The target is a BRCT domain-containing protein from the Parcubacteria group, possibly just one domain of it.

Target sequence: MHIKPTDISKYFNKLSIEDLQRIEDIGPTVAASIYNWFHDAQNVKLLEKLDRSGVKVEVPRSHLTGDHPRGGRFQGKSFVLTGELESVTRDEAKEKIRALGGDVSSSVSKNTDYVVVGKNPGSKYDKAMELGVKIIDEKEFLRTIKD

The starting design, a 74-residue minibinder: SPDENTVELEIDANSSASEIMTEVKKAVKKARKEGKKVEIIVPKSLSQEKFKLVLATYLIAVAIFGPVTIVFKN

Predicted complex (target, then binder):
């Protein structure tokens, strides 16, 4: 998976100096230095130039971009998709789940962590209800992958 | 495999943030000075915060020392 230099900048631009200090062994002085770097217009322009030149940073699957540490927020989580999704295709949803460290299965089991329900769900919805598997709709799913 | 045209750095998952920033800057500086690429081996156990710090440090180092081709791998 590739990310752009400006994607990294967007991540850091949202962090306060206090947020940066939550990184282990980062103190106020270093946090301020990182903060100031990503808020300096000339540095932002450099990153935009790298983007326009087609520079992409290849990220290992184990560290795909997300808002969560330790291999992505869905690390070790199993998903099943059922029904039709309105905002993304099933393939797009699978790619996003896998990018966040999750696994996508074709059948529901007691070990399934989430069933994502679109419109006109089929027997997988019924199986999830029977097994007591957590069911989330598309809106909640999309909210979760953005957070 | 690293070849003669590559500076290789393996990140220790237990390294402090300060150590990571120092090592990444040093690798980029050396690669730029020698006209080489940088290969950074990122252990799967490295926290996402520390990995994002590696990315940030690379970009900061490029701004200081000039462009360097980089590849991240496990």
């Amino acid at each position: 998976m590739h990310i752009k230099p400006t994607d990294i900048s967007k991540y850091f631009n949202k962090l306060s100096i206090e947020d940066l200090q939550r990184i282990e062994d980062i103190g106020p002085t270093v946090a301020a230095s990182i903060y100031n770097w990503f808020h300096d217009a000339q540095n932002v322009k450099l990153l935009e130039k790298l983007d326009r030149s087609g520079v992409k940073v290849e990220v290992p699957r184990s560290h795909l971009t997300g808002d969560h540490p330790r291999g992505g927020r869905f690390q070790g989580k199993s998903f099943v998709l059922t029904g039709e999704l309105e905002s993304v295709t099933r393939d797009e949803a699978k790619e996003k789940i896998r990018a966040l460290g999750g696994d996508v299965s074709s059948s529901v089991s007691k070990n399934t962590d989430y069933v994502v329900v679109g419109k006109n769900p089929g027997s997988k919805y019924d199986k999830a209800m029977e097994l007591g598997v957590k069911i989330i709709d598309e809106k909640e799913f999309l909210r979760t992958i953005k957070d | 495999s690293p070849d003669e045209n590559t500076v290789e750095l393996e990140i220790d998952a237990n390294s402090s943030a300060s150590e990571i920033m120092t090592e990444v800057k040093k690798a980029v500086k050396k690669a730029r000075k020698e006209g080489k690429k940088v290969e950074i081996i990122v252990p799967k156990s490295l926290s996402q915060e520390k990995f994002k710090l590696v990315l940030a440090t690379y970009l900061i180092a490029v701004a200081i020392f000039g462009p360097v081709t980089i590849v991240f791998k496990n």

The site is a largely hydrophobic helical surface, including target I8, F12, W37 and F38, flanked by the loop around E24 and the stretch from V57 to H63. The binder lays its second helix across it, with its first helix and third strand alongside. All structures and binding outcomes here are computed rather than measured. Each design edits the baseline, the best binder so far, and edited positions always belong to the binder.

## Design 1

The edits are P to M at position 43, a loop residue grazing target H63, and F to M at position 51, which packs from the second helix against target V59, P60 and H63. With both in place, the binder is predicted to bind worse. No reliable pose emerges, so lost aromatic packing is only a possible cause.

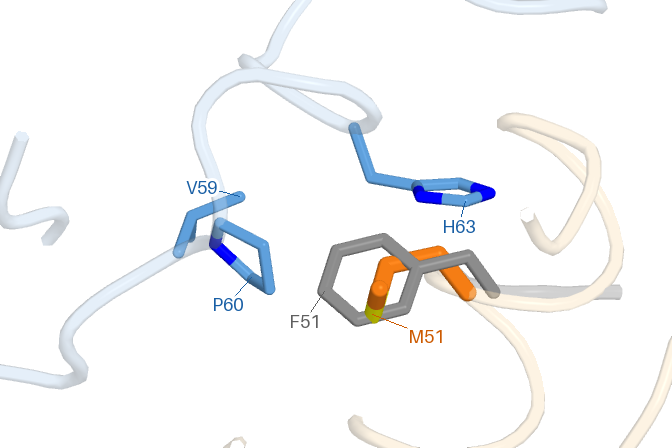
F51M overlaid on the earlier pose near target V59, P60 and H63, with the old side chain gray, the new orange and target residues blue. These views use one predicted model apiece and draw its polar contacts as dashes; a bond that most other predictions lack is treated as absent in the text.

## Design 2

S becomes Q at position 47, a loop residue brushing target H63, and F becomes N at position 72, on the third strand against target V57 and P60. There is reason to expect much weaker binding. The pose is uncertain, though a small polar amide probably replaces the ring poorly on these nonpolar residues.

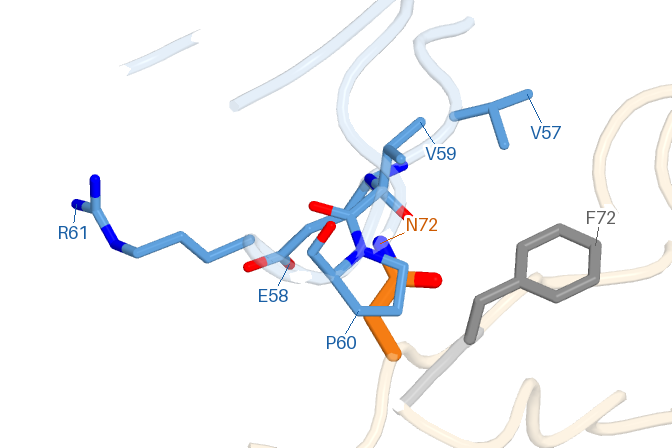
F72N overlaid on the earlier pose, beside target V57 through R61.

## Design 3

The edit is S to L at position 18, in the first helix, where serine makes no lasting target contact. The modelled complex is tighter than the baseline. L18 reaches target V30, probably burying more hydrophobic surface, and joins the baseline.

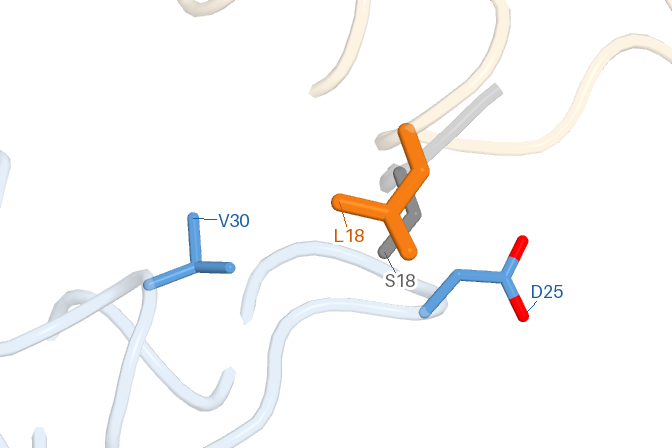
S18L with target D25 and V30.

## Design 4

In the second helix, K becomes S at position 52 and A becomes V at position 63. K52 hydrogen-bonds to target Y11 and packs against Y11 and F12, while A63 rests on target W37. The binder is predicted to bind far worse. S52 keeps only F12, and V63 adds target L46. Uncovering Y11 may be costly, as may a branched valine in a helix.

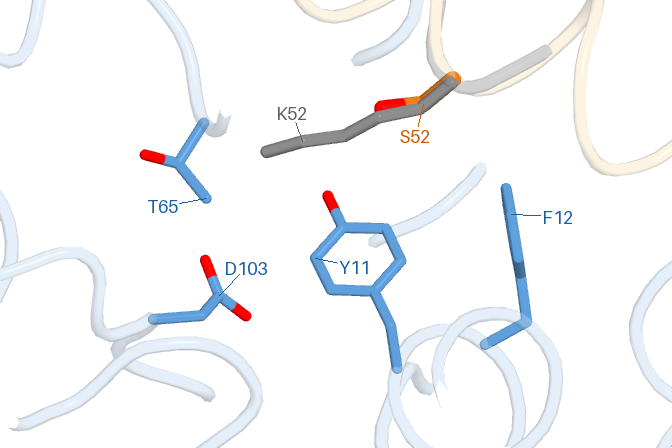
K52S with target Y11 and F12.

## Design 5

The edits are K to M at position 52, over target Y11 and F12, and A to S at position 63, against target W37. Binding is expected to strengthen. M52 covers target I8, Y11 and F12, and S63 hydrogen-bonds to W37. A long, uncharged side chain plausibly suits the aromatic patch, although neither edit is isolated. Both carry forward.

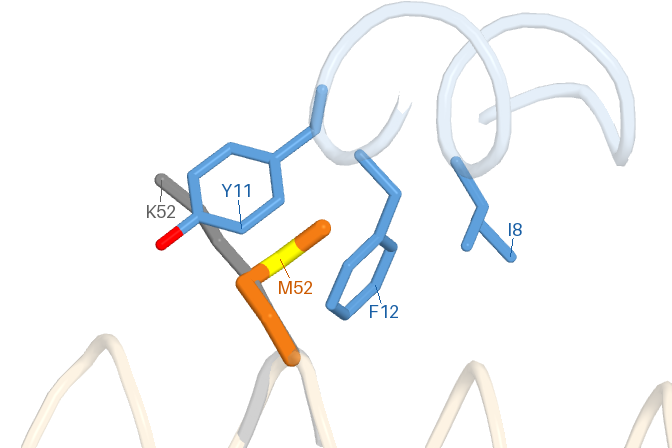
K52M with target I8, Y11 and F12, the old binder overlaid on the new pose.

## Design 6

A becomes S at position 17, where the first helix meets target I26. The modelled complex is about as tight as the baseline, which stays. S17 keeps I26 and hydrogen-bonds to the backbone of target E24, perhaps merely replacing a bond to water.

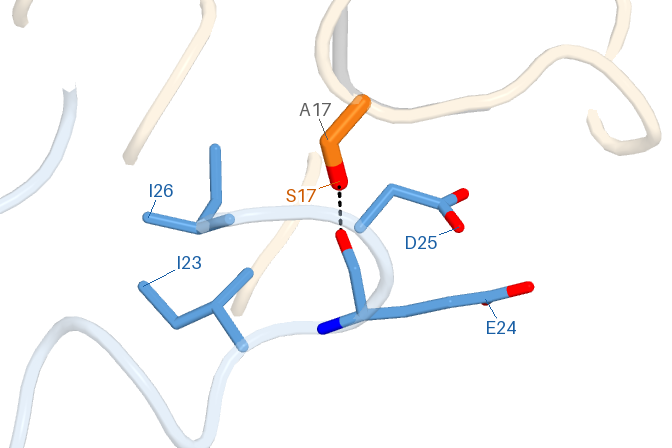
A17S with target I23 through I26, the old binder overlaid on the new pose.

## Design 7

In the second helix, A becomes G at position 56, against target F12 and F38, and I becomes M at position 60, against target W37. With these edits, predicted binding improves. G56 only grazes the target, M60 keeps W37, and binder L53 and F72 lose some packing. The contacts do not explain the gain. Both edits enter the baseline.

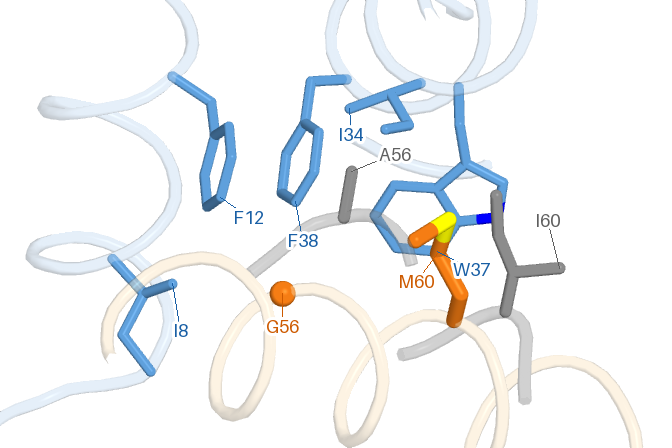
A56G and I60M with target I8, F12, I34, W37 and F38.

## Design 8

L becomes F at position 59, a helical residue against target P5, I8, W37 and L47, and K becomes R at position 73, a strand residue skimming target P60. Binding is expected to stay about the same, so the baseline holds. F59 trades W37 for target L50 and V57, while R73 sits near the like-charged target R98. New salt bridges from binder E10 and lost contacts elsewhere may balance out.

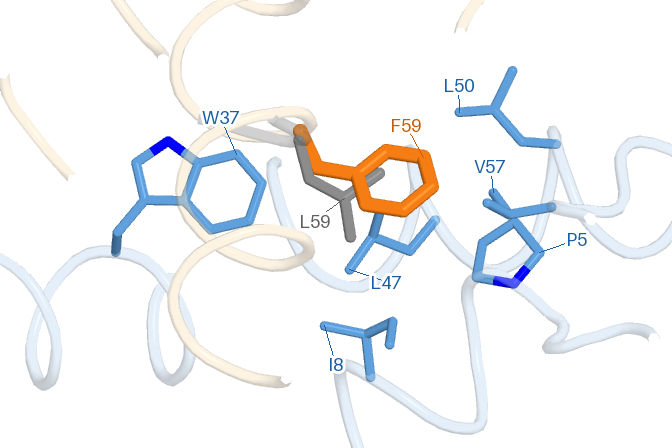
L59F with target P5, I8, W37, L47, L50 and V57, the old binder overlaid on the new pose.

## Design 9

The edits are L to K at position 46, whose loop backbone hydrogen-bonds to target H63, and G to A at position 56, which grazes target I8, F12 and F38. The complex is predicted to be looser than the baseline. K46 has no stable contact, A56 packs against F12 and F38, and the pose moves. The added methyl may displace the helix, but the lysine could also be responsible.

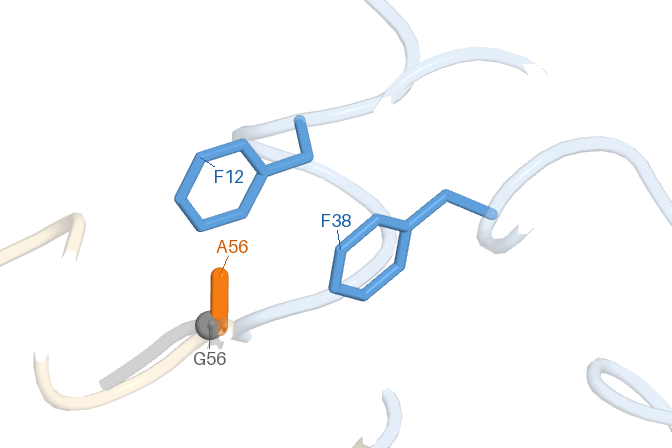
G56A with target F12 and F38, the old binder overlaid on the new pose.

## Design 10

G becomes W at position 56, close to target F12 and F38, and L becomes R at position 59, against target P5, I8, W37 and L47. Predicted binding is far worse. W56 meets target F12, I34, W37 and F38, but R59 retains only L47 and the binder shifts. Excess bulk and a charge in a hydrophobic pocket are both plausible causes.

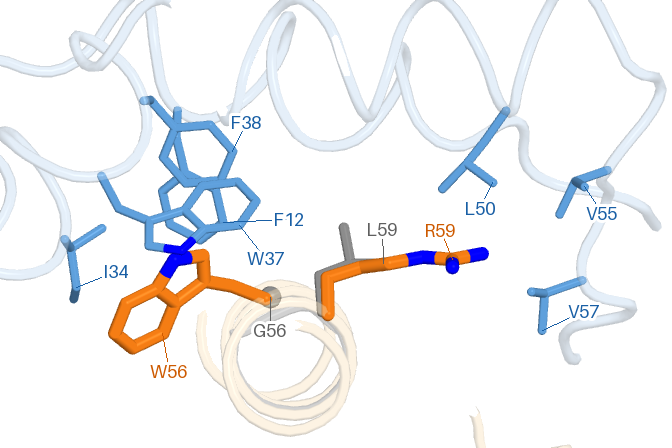
G56W and L59R with target F12, I34, W37, F38, L50 and V57, the old binder overlaid on the new pose.

## Design 11

Two loop residues change: L to V at position 46, whose backbone bonds to target H63, and T to D at position 69, which has no lasting target contact. There is reason to expect stronger binding. V46 lets go of H63, while D69 packs against target K56 and hydrogen-bonds to its backbone. Binder Q48 gains a bond to H63. An acid beside lysine may help, though the credit cannot be divided. Both edits carry forward.

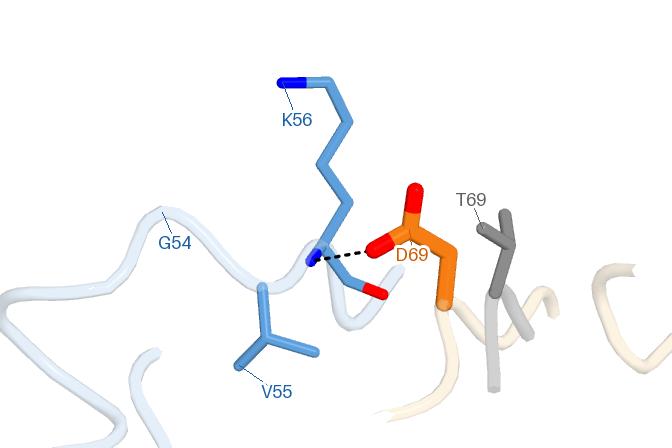
T69D with target G54, V55 and K56.

## Design 12

The edit is V to T at position 71, on the third strand against target E58. The modelled complex is much looser than the baseline. T71 keeps that packing and adds a hydrogen bond to E58, but binder Q48 loses its bonds to target H63. The local contacts do not explain so large a drop.

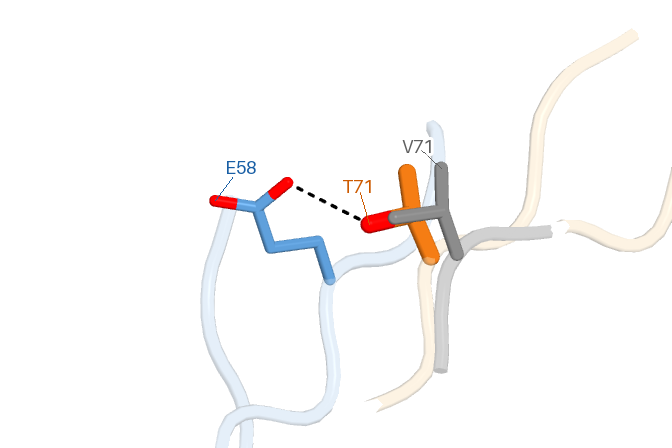
V71T with target E58.

## Design 13

In the second helix, Q becomes F at position 48 and L becomes I at position 53. Q48 hydrogen-bonds to and packs against target H63 and R70, while L53 grazes target F12, I26 and I34. The binder is predicted to bind worse. F48 moves to target Y11, and I53 packs against target F12, I23 and I26. The new packing may not repay the lost hydrogen bonds.

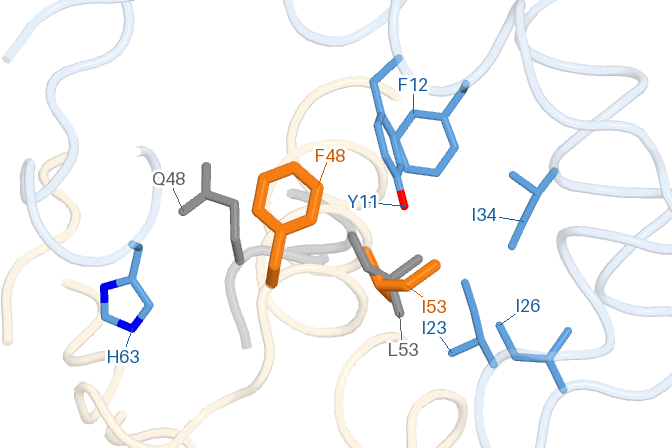
Q48F and L53I with target Y11, F12, I23, I26 and H63, the old binder overlaid on the new pose.

## Design 14

L becomes I at position 53, lightly touching target F12, I26 and I34, and L becomes A at position 59, against target P5, I8, W37, F38 and L47. Binding is expected to be about unchanged, and the baseline stays. A59 gives up P5 and W37, while I53 settles against target F12, I23 and I26, possibly compensating.

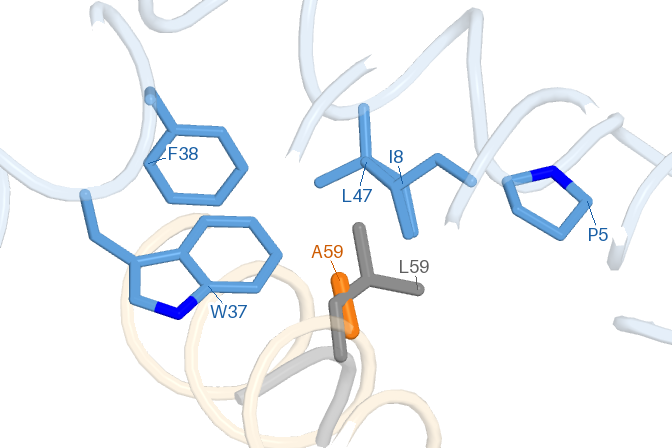
L59A with target P5, I8, W37, F38 and L47.

## Design 15

The edits are A to S at position 17, against target D25 and I26, and L to I at position 53, near target F12, I26 and I34. The predicted complex is less tight than the baseline. S17 bonds to the target E24 backbone, and I53 packs only against target I23. Binder Q48 and N74 lose bonds to target H63, which may matter more.

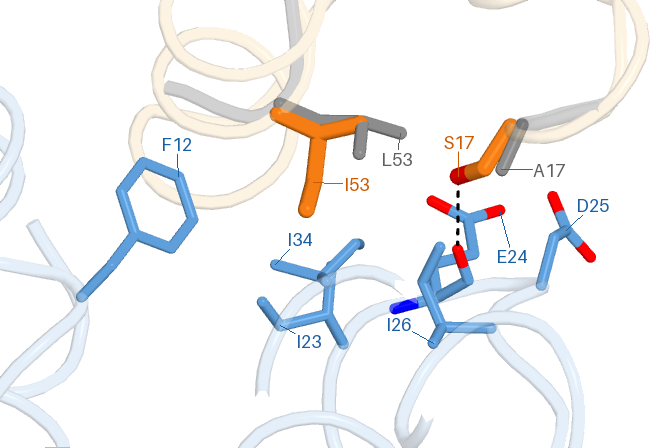
A17S and L53I with target F12, I23 through I26, and I34.

## Design 16

N becomes L at position 74, the last residue, which packs against target P60 and hydrogen-bonds to target S62 and H63. With this edit, predicted binding worsens. L74 packs against P60 and H63, but its side chain cannot hydrogen-bond, suggesting this edge prefers a polar partner.

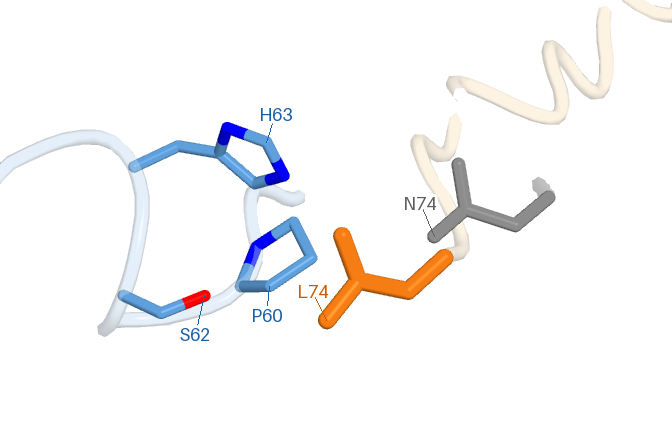
N74L with target P60, S62 and H63.

## Design 17

L becomes I at position 53, brushing target F12, I26 and I34, and S becomes A at position 63, against target W37. Binding is expected to be neither stronger nor weaker, leaving the baseline in place. I53 packs against target F12, I23 and I26, and A63 keeps W37, so the serine hydroxyl appears dispensable.

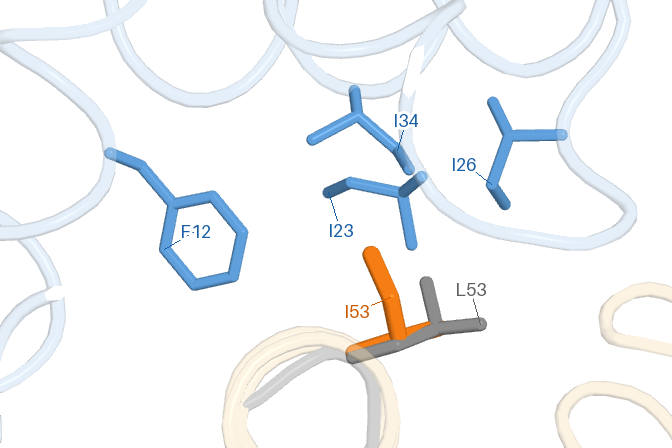
L53I with target F12, I23, I26 and I34.

## Design 18

The edits are Q to F at position 48, bonded to target H63 and R70, and I to A at position 70, which touches target V57 and pairs through its backbone with target K56 and E58. The modelled complex roughly matches the baseline, which stays. F48 turns to target Y11, and A70 keeps the strand pairing. Binder F72 takes over V57 and binder F51 regains target P60, perhaps offsetting the losses.

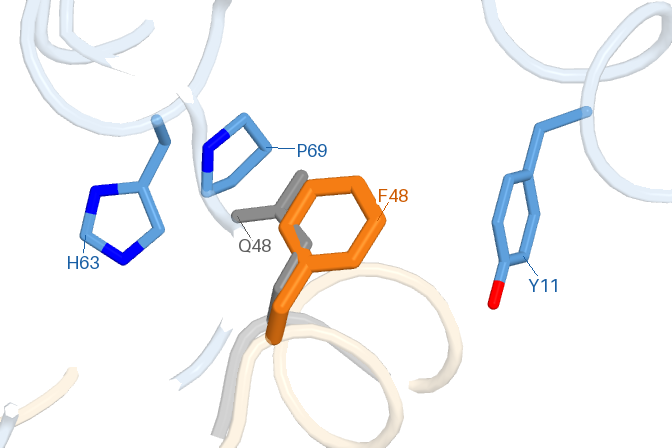
Q48F with target Y11, H63 and P69, the old binder overlaid on the new pose.

## Design 19

A becomes S at position 17, against target D25 and I26, and Q becomes F at position 48, bonded to target H63 and R70. The binder is predicted to bind worse. S17 bonds to the target E24 backbone but leaves D25, and F48 lies against target Y11. Binder M52 loses target F12 and P69, and binder N74 its bond to H63, so the cost may be spread across the interface.

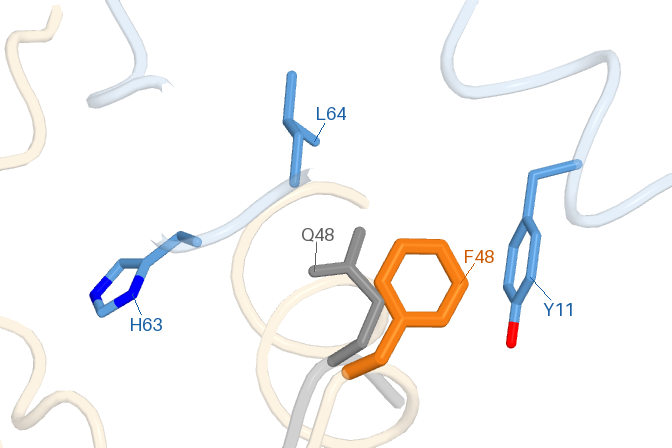
Q48F with target Y11, H63 and L64, the old binder overlaid on the new pose.

## What the target favors

The best binder is design 11, with a confidently modelled interface and predicted binding far better than the start. It carries S18L, L46V, K52M, A56G, I60M, A63S and T69D.

Final sequence: SPDENTVELEIDANSSALEIMTEVKKAVKKARKEGKKVEIIVPKSVSQEKFMLVLGTYLMAVSIFGPVDIVFKN

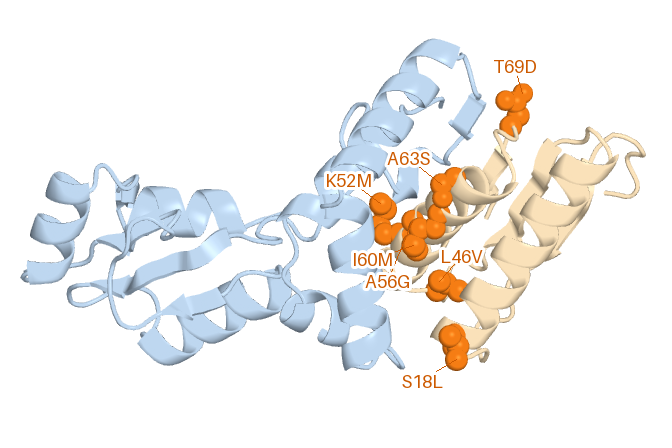
The final complex, target pale blue and binder pale orange, with side chains that differ from the start as orange spheres.

The predictions favor a mostly nonpolar face on the second helix: F51 on target V59 and H63, M52 on target Y11 and F12, L59 among target P5, I8, W37, F38 and L47, and M60 on target W37. They favor small residues at 56 and 63, while position 59 tolerates F or A in the pairs tried. Leucine is preferred to serine at 18, although its contact with target V30 does not persist in the final model.

At the edges, they favor strand pairing from binder I70 and F72 to target K56 and E58, with V at 71 and D at 69. Amides at 48 and 74 suit target H63 and its surroundings, although losing Q48 is tolerated in one pairing. Binder K50 keeps a salt bridge to target E24.

The predictions argue against T at 71 and L at 74, each tested alone. Less certainly, since the edits come in pairs, they disfavor bulk at 56, charge at 59, a short polar residue at 52, and removing the rings at 51 or 72. An extra hydrogen bond, as at 17 or 71, does not by itself improve predicted binding.